# Shaping a minibinder for a mycobacterial thioredoxin domain-containing protein

A glutamate in a Cys-Gly-Glu-Cys motif marks this site on the target, a thioredoxin domain-containing protein from Mycobacteriaceae.

Target sequence: MSETRSFTPHRWAGVTAVMLAAGALTACGQSATTSNPTSPPHANATTQATAATLTTVDGKTVELPAAAPTAILFFSYGCGECVGGGKSLAAARAAVEKAGGSAKFLAVDIVPTEKPADVRHFLDQIGGTSLPAVVDTNGALTSRYQVTAPTTALVIDPSGQISYRGHAPSQDQILAALGSSAAR

Starting binder, 67 residues: MPFFRLSSREWREFSPEDFRAFIEMGIYFKKLGPSREEQREAMRFFLRNRRDFSEAFREVMRRFLGR

Modelled complex:
């Protein structure tokens, strides 16, 4: 047993959530401390600890959350269903751009070992070669957003909260989810 | 490396636990940068030392080991 491995097998599977430990109390910037329901959670997006600067496969940077809602598709190369979802995402992006909207769009490759070339090939398949795309090389995005399957789509609002989660949504479902965030 | 290229059907048969295990294995392989032989050996190690994988996940792993 023993010597070569710095980790036990179940440790790499079980990175659950030490984050339950002490941190919740100290981050309460309002000092309200009571559970009085009149106080909404303080909505400063920068406090979510979910903010990240991502580097796309073509070397650009993307902020998540962004100042506008972000529609995300999680995919893997070789996933045929992902191509349909990807086309819906690319079409939704084109519609938002034509309308002058500010929503952001991102494709996330869930498989850490996939390469930028695999991602570019996927983007070509979906007709979205300019769509920002990243590889989730550390599994951080799938862990953060509790994504457990490819073809999962999310909308992340500017506060960093998930306002929509769905499997293989149509273009219209994506557009509706982005508009629902605006209607709040 | 597309060693783990799964079809949509294969992905749908994974439990959430299988999904997470597959991603963690990919992180491990990416960190080490192993040859094909090293990938197969690590995969055999996971199969020998983890018994909580679903049968769907084990079938995927066996298929890659048989190649």
């Amino acid at each position: 047993m023993s010597e070569t491995r710095s980790f036990t097998p179940h440790r790499w599977a079980g990175v659950t959530a030490v984050m339950l430990a002490a941190g919740a109390l100290t981050a309460c910037g309002q000092s309200a401390t009571t559970s009085n329901p009149t106080s909404p959670p303080h909505a400063n997006a920068t406090t979510q600890a979910t903010a990240a600067t991502l580097t796309t496969v073509d070397g650009k940077t993307v902020e998540l959350p962004a100042a506008a809602p972000t529609a995300i598709l999680f995919f893997s190369y070789g996933c045929g269903e992902c191509v349909g979802g990807g086309k819906s995402l690319a079409a939704a992006r084109a519609a938002v751009e034509k309308a002058g909207g500010s929503a952001k769009f991102l494709a996330v490759d869930i498989v850490p070992t996939e390469k930028p070339a695999d991602v570019r090939h996927f983007l070509d398949q979906i007709g979205g070669t300019s769509l920002p795309a990243v590889v989730d090389t550390n599994g951080a995005l799938t862990s953060r957003y509790q994504v457990t399957a490819p073809t999962t789509a999310l909308v992340i609002d500017p506060s960093g909260q998930i306002s929509y989660r769905g499997h293989a949504p149509s273009q219209d479902q994506i557009l509706a989810a982005l508009g629902s965030s605006a209607a709040r | 490396m597309p060693f783990f290229r799964l079809s949509s059907r294969e992905w749908r048969e994974f439990s959430p636990e299988d999904f997470r295990a597959f991603i963690e294995m990919g992180i491990y392989f990416k960190k080490l940068g192993p040859s094909r032989e090293e990938q197969r050996e690590a995969m055999r190690f996971f199969l020998r030392n983890r018994r909580d994988f679903s049968e769907a996940f084990r079938e995927v792993m066996r298929r890659f080991l048989g190649r």

All structures, and all verdicts on whether binding rises, falls or holds, are computed rather than measured.

In the binder's first helix, Ser8 and Arg12 meet that glutamate, Glu81, while Trp11 lies against target Ser76, Ile110, Val111 and Pro150. The second helix rests on target residues including Pro112 and Thr148. Each design is compared with the baseline, the best so far.

## 1. Ser8His and Asn49Phe

Binder Ser8 hydrogen-bonds to the backbone of target Gly80 and Glu81, while Asn49 has no stable contact. What do Ser8His and Asn49Phe do?

Result: Predicted binding is far weaker, and no reliable pose emerges. Histidine may be too bulky to replace serine so near the backbone, though either substitution could be responsible.

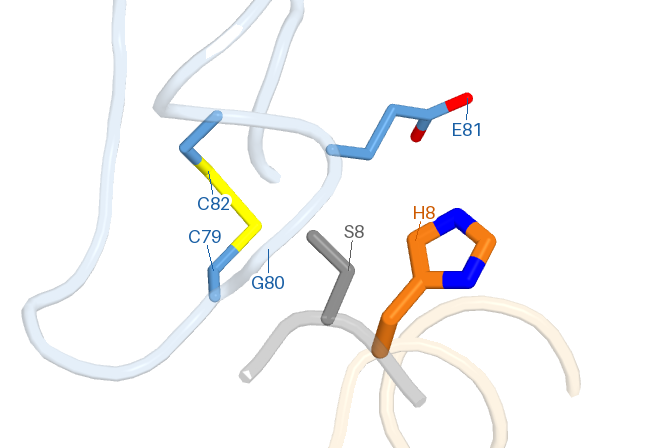
Ser8His, with the old side chain gray, the new one orange, and target Cys79, Gly80, Glu81 and Cys82 blue. Throughout, dashed lines are the polar contacts of just the one model drawn; the text counts only contacts that most of the models share.

## 2. Glu24Val and Ile27Phe

On the binder's second helix, Ile27 touches target Pro112 and Asn138, and Glu24 has no lasting partner. How do Glu24Val and Ile27Phe fare?

Result: The design scores far below the baseline and cannot be placed with confidence. A phenyl ring might crowd Pro112, but its effect is not isolated.

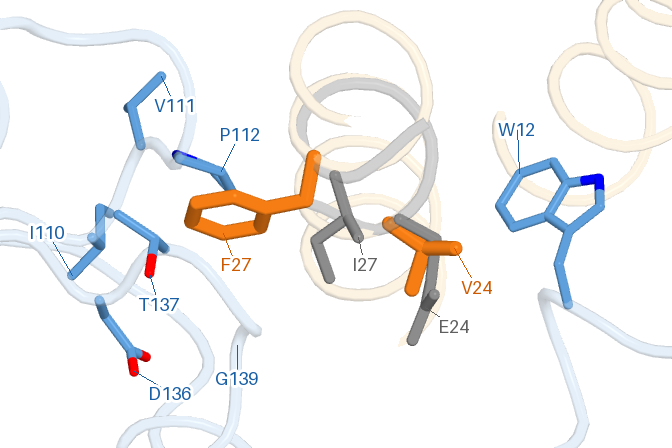
Ile27Phe and Glu24Val overlaid on the earlier pose, with target residues including Trp12, Pro112 and Thr137.

## 3. Arg5Lys and Arg20Ala

Binder Arg5, in a loop, rests on target Tyr77 and Gly78; Arg20 makes no consistent contact. What follows from Arg5Lys and Arg20Ala?

Result: The modelled interface deteriorates sharply. The binder shifts, Lys5 keeps only Gly78, and Ala20 finds no partner. Arginine's flat guanidinium group may suit the tyrosine ring better, though losing Arg20 could also matter.

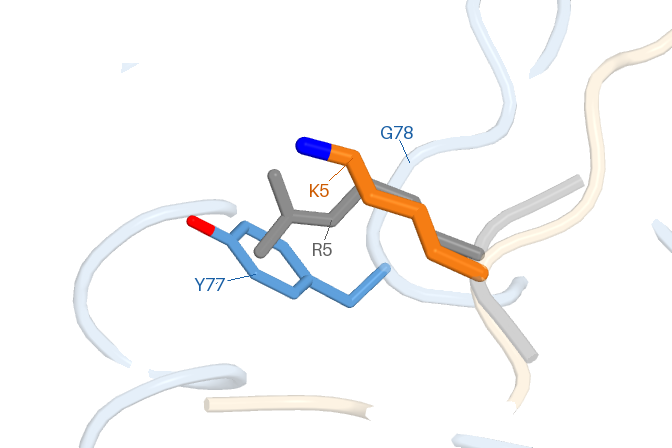
Arg5Lys beside target Tyr77 and Gly78.

## 4. Phe29Trp

Phe29, in the binder's second helix, grazes target Thr113. Does the larger ring of Phe29Trp matter?

Result: Predicted binding is about the same, and the baseline stays. Trp29 packs against Thr113, and binder Lys30 reaches target Pro112, but these contacts apparently add little.

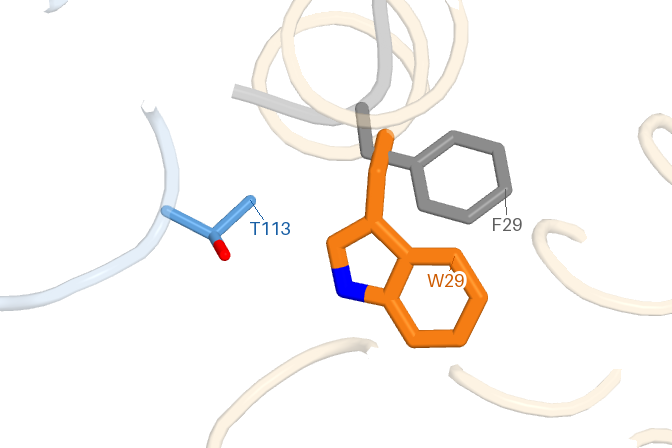
Phe29Trp beside target Thr113.

## 5. Met1Asp

Met1, at the binder's N-terminus, has no stable target contact. What does Met1Asp bring?

Result: The design is superior by the score and becomes the baseline. Asp1 also lacks a steady partner, so its contacts do not explain the gain.

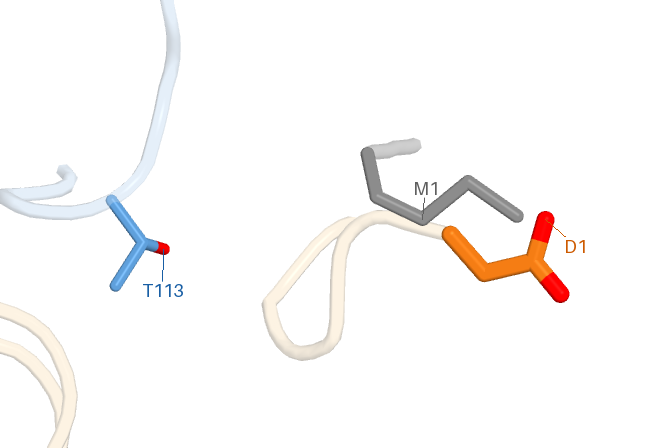
Met1Asp with target Thr113.

## 6. Arg5Tyr, Glu24Tyr, Phe29His and Phe46Met

Binder Arg5 now forms a salt bridge with target Asp118 besides touching Tyr77 and Gly78. Binder Glu24 is unengaged, Phe29 brushes target Thr113, and third-helix Phe46 meets target Trp12. What happens with Arg5Tyr, Glu24Tyr, Phe29His and Phe46Met?

Result: Together they are predicted to diminish binding greatly, leaving no dependable pose. Tyrosine cannot keep the salt bridge, one possible cause among several.

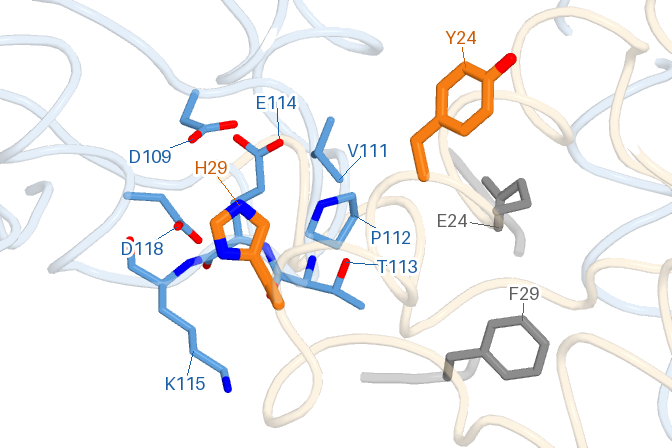
Glu24Tyr and Phe29His overlaid on the earlier pose, with target residues including Pro112, Thr113 and Asp118.

## 7. Ile23Pro

Binder Ile23 sits against target Pro112 from the middle of the second helix. How does Ile23Pro compare?

Result: It is far inferior by the score, and its placement is uncertain. Proline lacks a backbone amide hydrogen and probably distorts the helix that also carries Phe19 and Ile27.

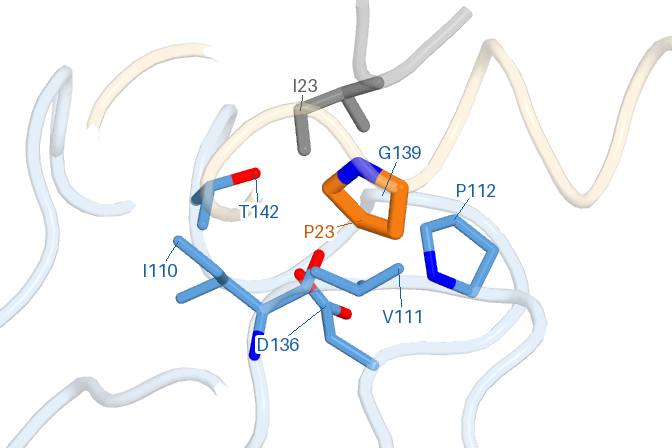
Ile23Pro overlaid on the earlier pose, with target residues including Ile110, Pro112 and Thr142.

## 8. Gly33Asp and Pro34Ala

Gly33 and Pro34, between the binder's second and third helices, make no lasting target contact. What comes of Gly33Asp and Pro34Ala?

Result: The modelled interface improves, and both substitutions join the baseline. Neither new residue engages the target, but the pose shifts. Binder Tyr28 gains target Val15, binder Phe29 and Leu32 replace Phe46 on target Trp12, and binder Lys30 leaves target Thr113. The altered loop may let the helices settle differently against this hydrophobic patch.

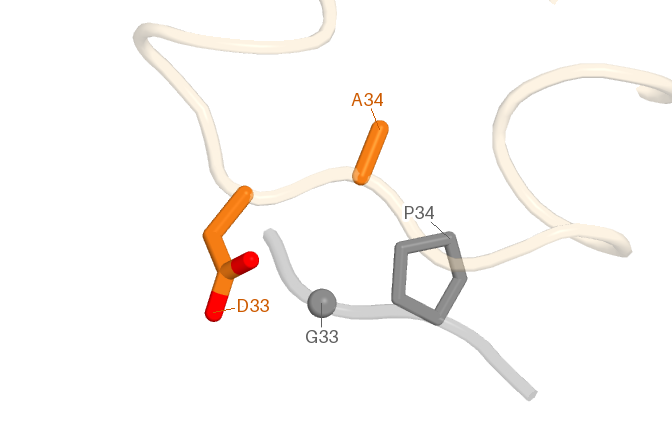
Gly33Asp and Pro34Ala, with no target residue near enough to draw.

## 9. Glu24Arg

Binder Glu24 now lies against target Met19 and Ala22. What does reversing its charge with Glu24Arg do?

Result: The design scores about level with the baseline and is not kept. Arg24 retains only Ala22, and binder Arg20 loses its hydrogen bond to target Thr142 and its contact with Ser143. Charge at position 24 seems to matter little beside these uncharged partners.

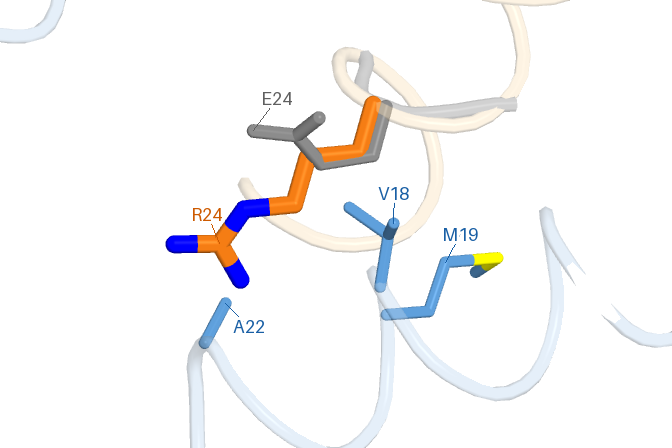
Glu24Arg with target Val18, Met19 and Ala22.

## 10. Phe53Leu

Phe53, in a binder loop, leans on target Met19. How does the smaller side chain of Phe53Leu fare?

Result: Predicted binding hardly changes, so Phe53 stays. Leu53 has no stable contact, and binder Arg20, Phe45 and Phe46 lose target Ser143, Trp12 and Val15, respectively. These contacts appear to be secondary.

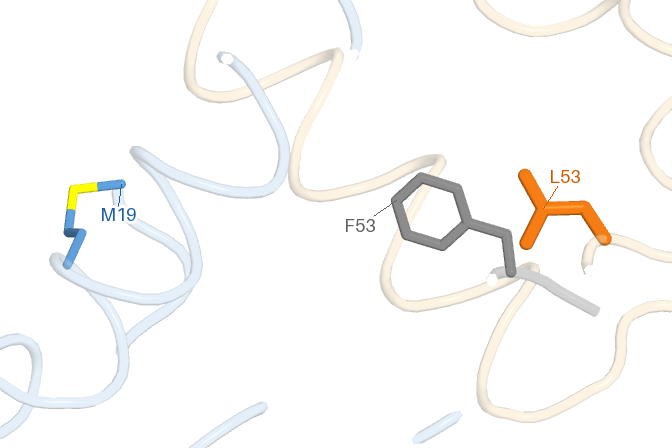
Phe53Leu beside target Met19.

## 11. Phe19Leu, Ala21Leu, Phe46Tyr and Arg48Met

Binder Phe19 nestles among target Ile110, Thr142, Val147, Thr148 and Ala149. Binder Ala21 skims target Met19, Phe46 touches target Val15, and Arg48 is unengaged. What is the effect of Phe19Leu, Ala21Leu, Phe46Tyr and Arg48Met?

Result: This design scores far below the baseline. Leu19 keeps only Thr148, while Leu21 and Met48 lack partners. Tyr46 packs against target Trp12 and Val15 and hydrogen-bonds to the backbone of Trp12, a residue that binder Glu38 now also touches. An underfilled pocket around position 19 plausibly outweighs these gains, though no substitution is isolated.

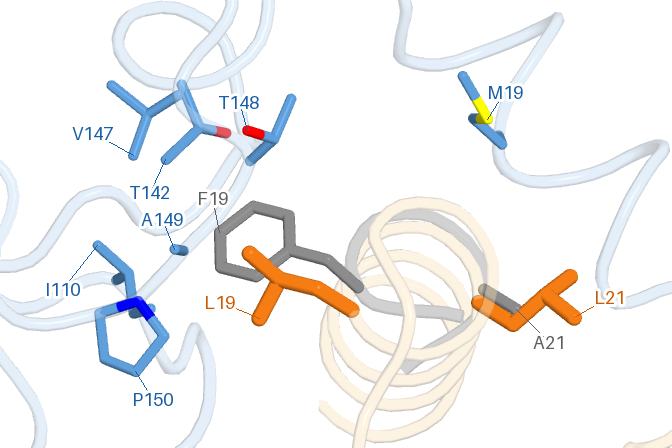
Phe19Leu and Ala21Leu, with target residues including Met19, Ile110, Val147 and Thr148.

## 12. Leu32Val

Leu32 ends the binder's second helix against target Trp12. What if Leu32Val shortens it?

Result: The score is essentially unchanged, and the baseline stands. Val32 only grazes target Phe7. Binder Phe45, Phe46 and Phe53 gain target His10, Trp12 and Thr16, respectively, while binder Glu38 loses a salt bridge to target Arg11 and binder Glu41 leaves Phe7. Gains and losses may cancel.

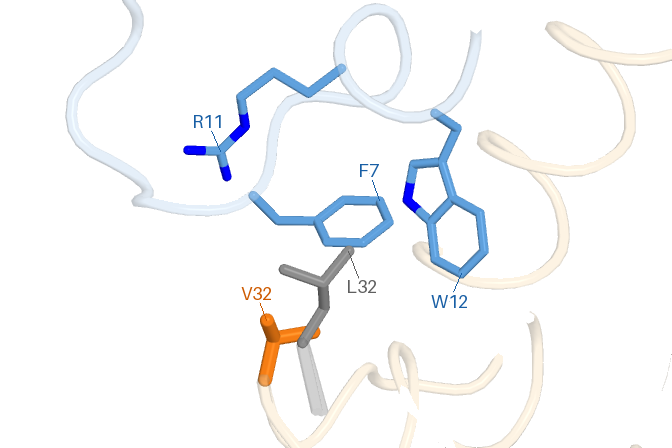
Leu32Val with target Phe7, Arg11 and Trp12.

## 13. Phe4His and Glu41Arg

Phe4, in the binder's opening loop, contacts target Val111, and third-helix Glu41 contacts target Phe7. Where do Phe4His and Glu41Arg lead?

Result: Predicted binding is weaker. His4 merely brushes target Glu114, and Arg41 has no steady partner. In the shifted pose, binder Met25 and Phe46 replace Phe29 and Leu32 on target Trp12, and binder Tyr28 moves from target Val15 to Phe7. Polar histidine may suit Val111 poorly, but the charge reversal could also contribute.

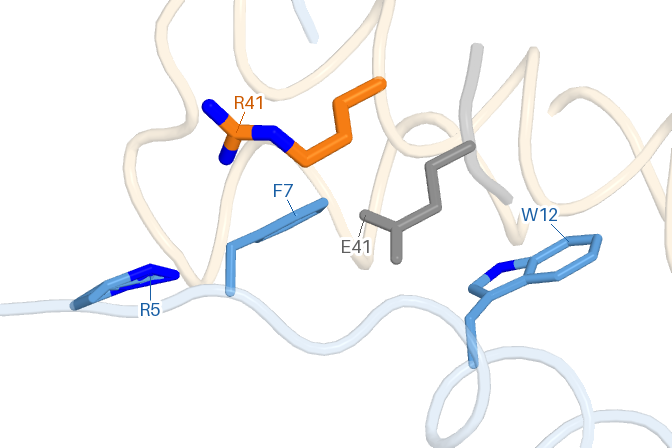
Glu41Arg with target Arg5, Phe7 and Trp12.

## 14. Lys30Ala, Phe46Val, Phe64Leu and Gly66Asn

Binder Lys30 touches target Pro112 near the like charge of target Lys115. Binder Phe46 meets target Val15, while fourth-helix Phe64 and Gly66 have no stable contacts. What do Lys30Ala, Phe46Val, Phe64Leu and Gly66Asn do?

Result: The set is predicted to boost binding and is carried forward. Ala30 fits against target Pro112 and Thr113; the other new residues are unengaged. Binder Pro2 gains target Tyr77 and Asp118, and binder Phe45 trades target Pro9 for Thr16. Binder Arg5 loses its salt bridge, and Leu32 leaves target Trp12. Relief of lysine repulsion is a plausible reason, although Lys30Ala is not tested alone.

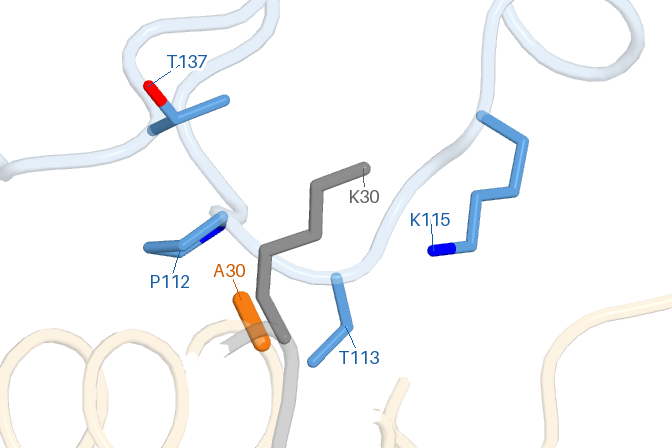
Lys30Ala with target Pro112, Thr113, Lys115 and Thr137.

## 15. Leu6Val, Glu17Asp, Arg20Ser and Arg50Gly

Binder Leu6 skims target Ser76 through Cys79, and Glu17 reaches target Thr26 and Gln30. Binder Arg20 hydrogen-bonds to target Thr142 and touches Ser143, while binder Arg50, in a loop, rests on target Leu20. How do Leu6Val, Glu17Asp, Arg20Ser and Arg50Gly fare?

Result: The modelled interface deteriorates greatly. None of the new residues holds a contact. As the pose shifts, binder Gln39 gains target Thr113, but binder Pro2, Phe4 and Pro16 lose target Asp118, Val111 and Thr148, respectively. The shorter residues probably cannot span the same gaps, though their separate effects are unknown.

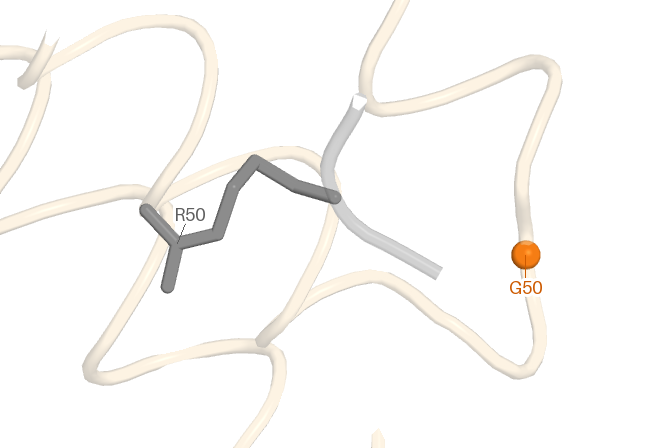
Arg50Gly, with the old binder overlaid on the new pose and no target residue near enough to draw.

## What does this target want from a binder?

Design 14 is the best overall, scoring far above the start with a confidently predicted interface. It carries Met1Asp, Lys30Ala, Gly33Asp, Pro34Ala, Phe46Val, Phe64Leu and Gly66Asn.

Final sequence: DPFFRLSSREWREFSPEDFRAFIEMGIYFAKLDASREEQREAMRFVLRNRRDFSEAFREVMRRLLNR

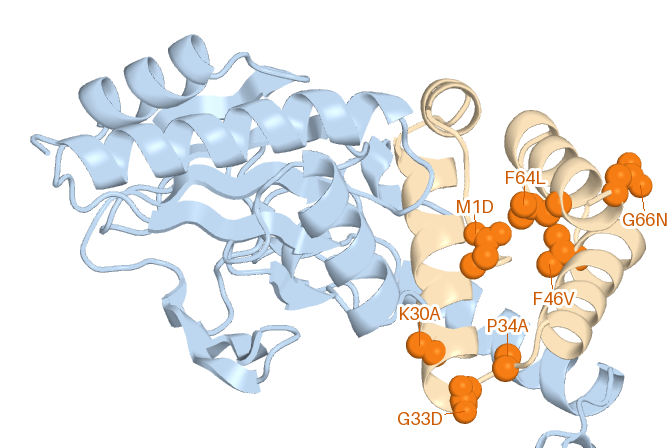
The final complex, with the target pale blue, the binder pale orange and side chains that differ from the start as orange spheres.

The predictions favor keeping a small hydrogen-bonding residue at binder position 8, against the backbone of target Gly80 and Glu81. They also favor an aromatic ring at 19 for the pocket around target Ile110 and Val147, and aliphatic side chains at 23 and 27 against target Pro112. Binder Trp11, hydrogen-bonded to target Ser76, and Arg12, paired with target Glu81, persist but are never varied.

Around this core, the favored binder has hydrophobic Phe4, long side chains at 17, 20 and 50, a small neutral residue at 30, and Asp33 and Ala34 in the loop. Most of these preferences are inferred from grouped substitutions. Positions 24, 29, 32 and 53 each tolerate the one substitution tested there alone.

The predictions argue against proline within the second helix and, less certainly, against extra bulk at 8 or 27, a smaller residue at 19, and positive charge beside target Lys115.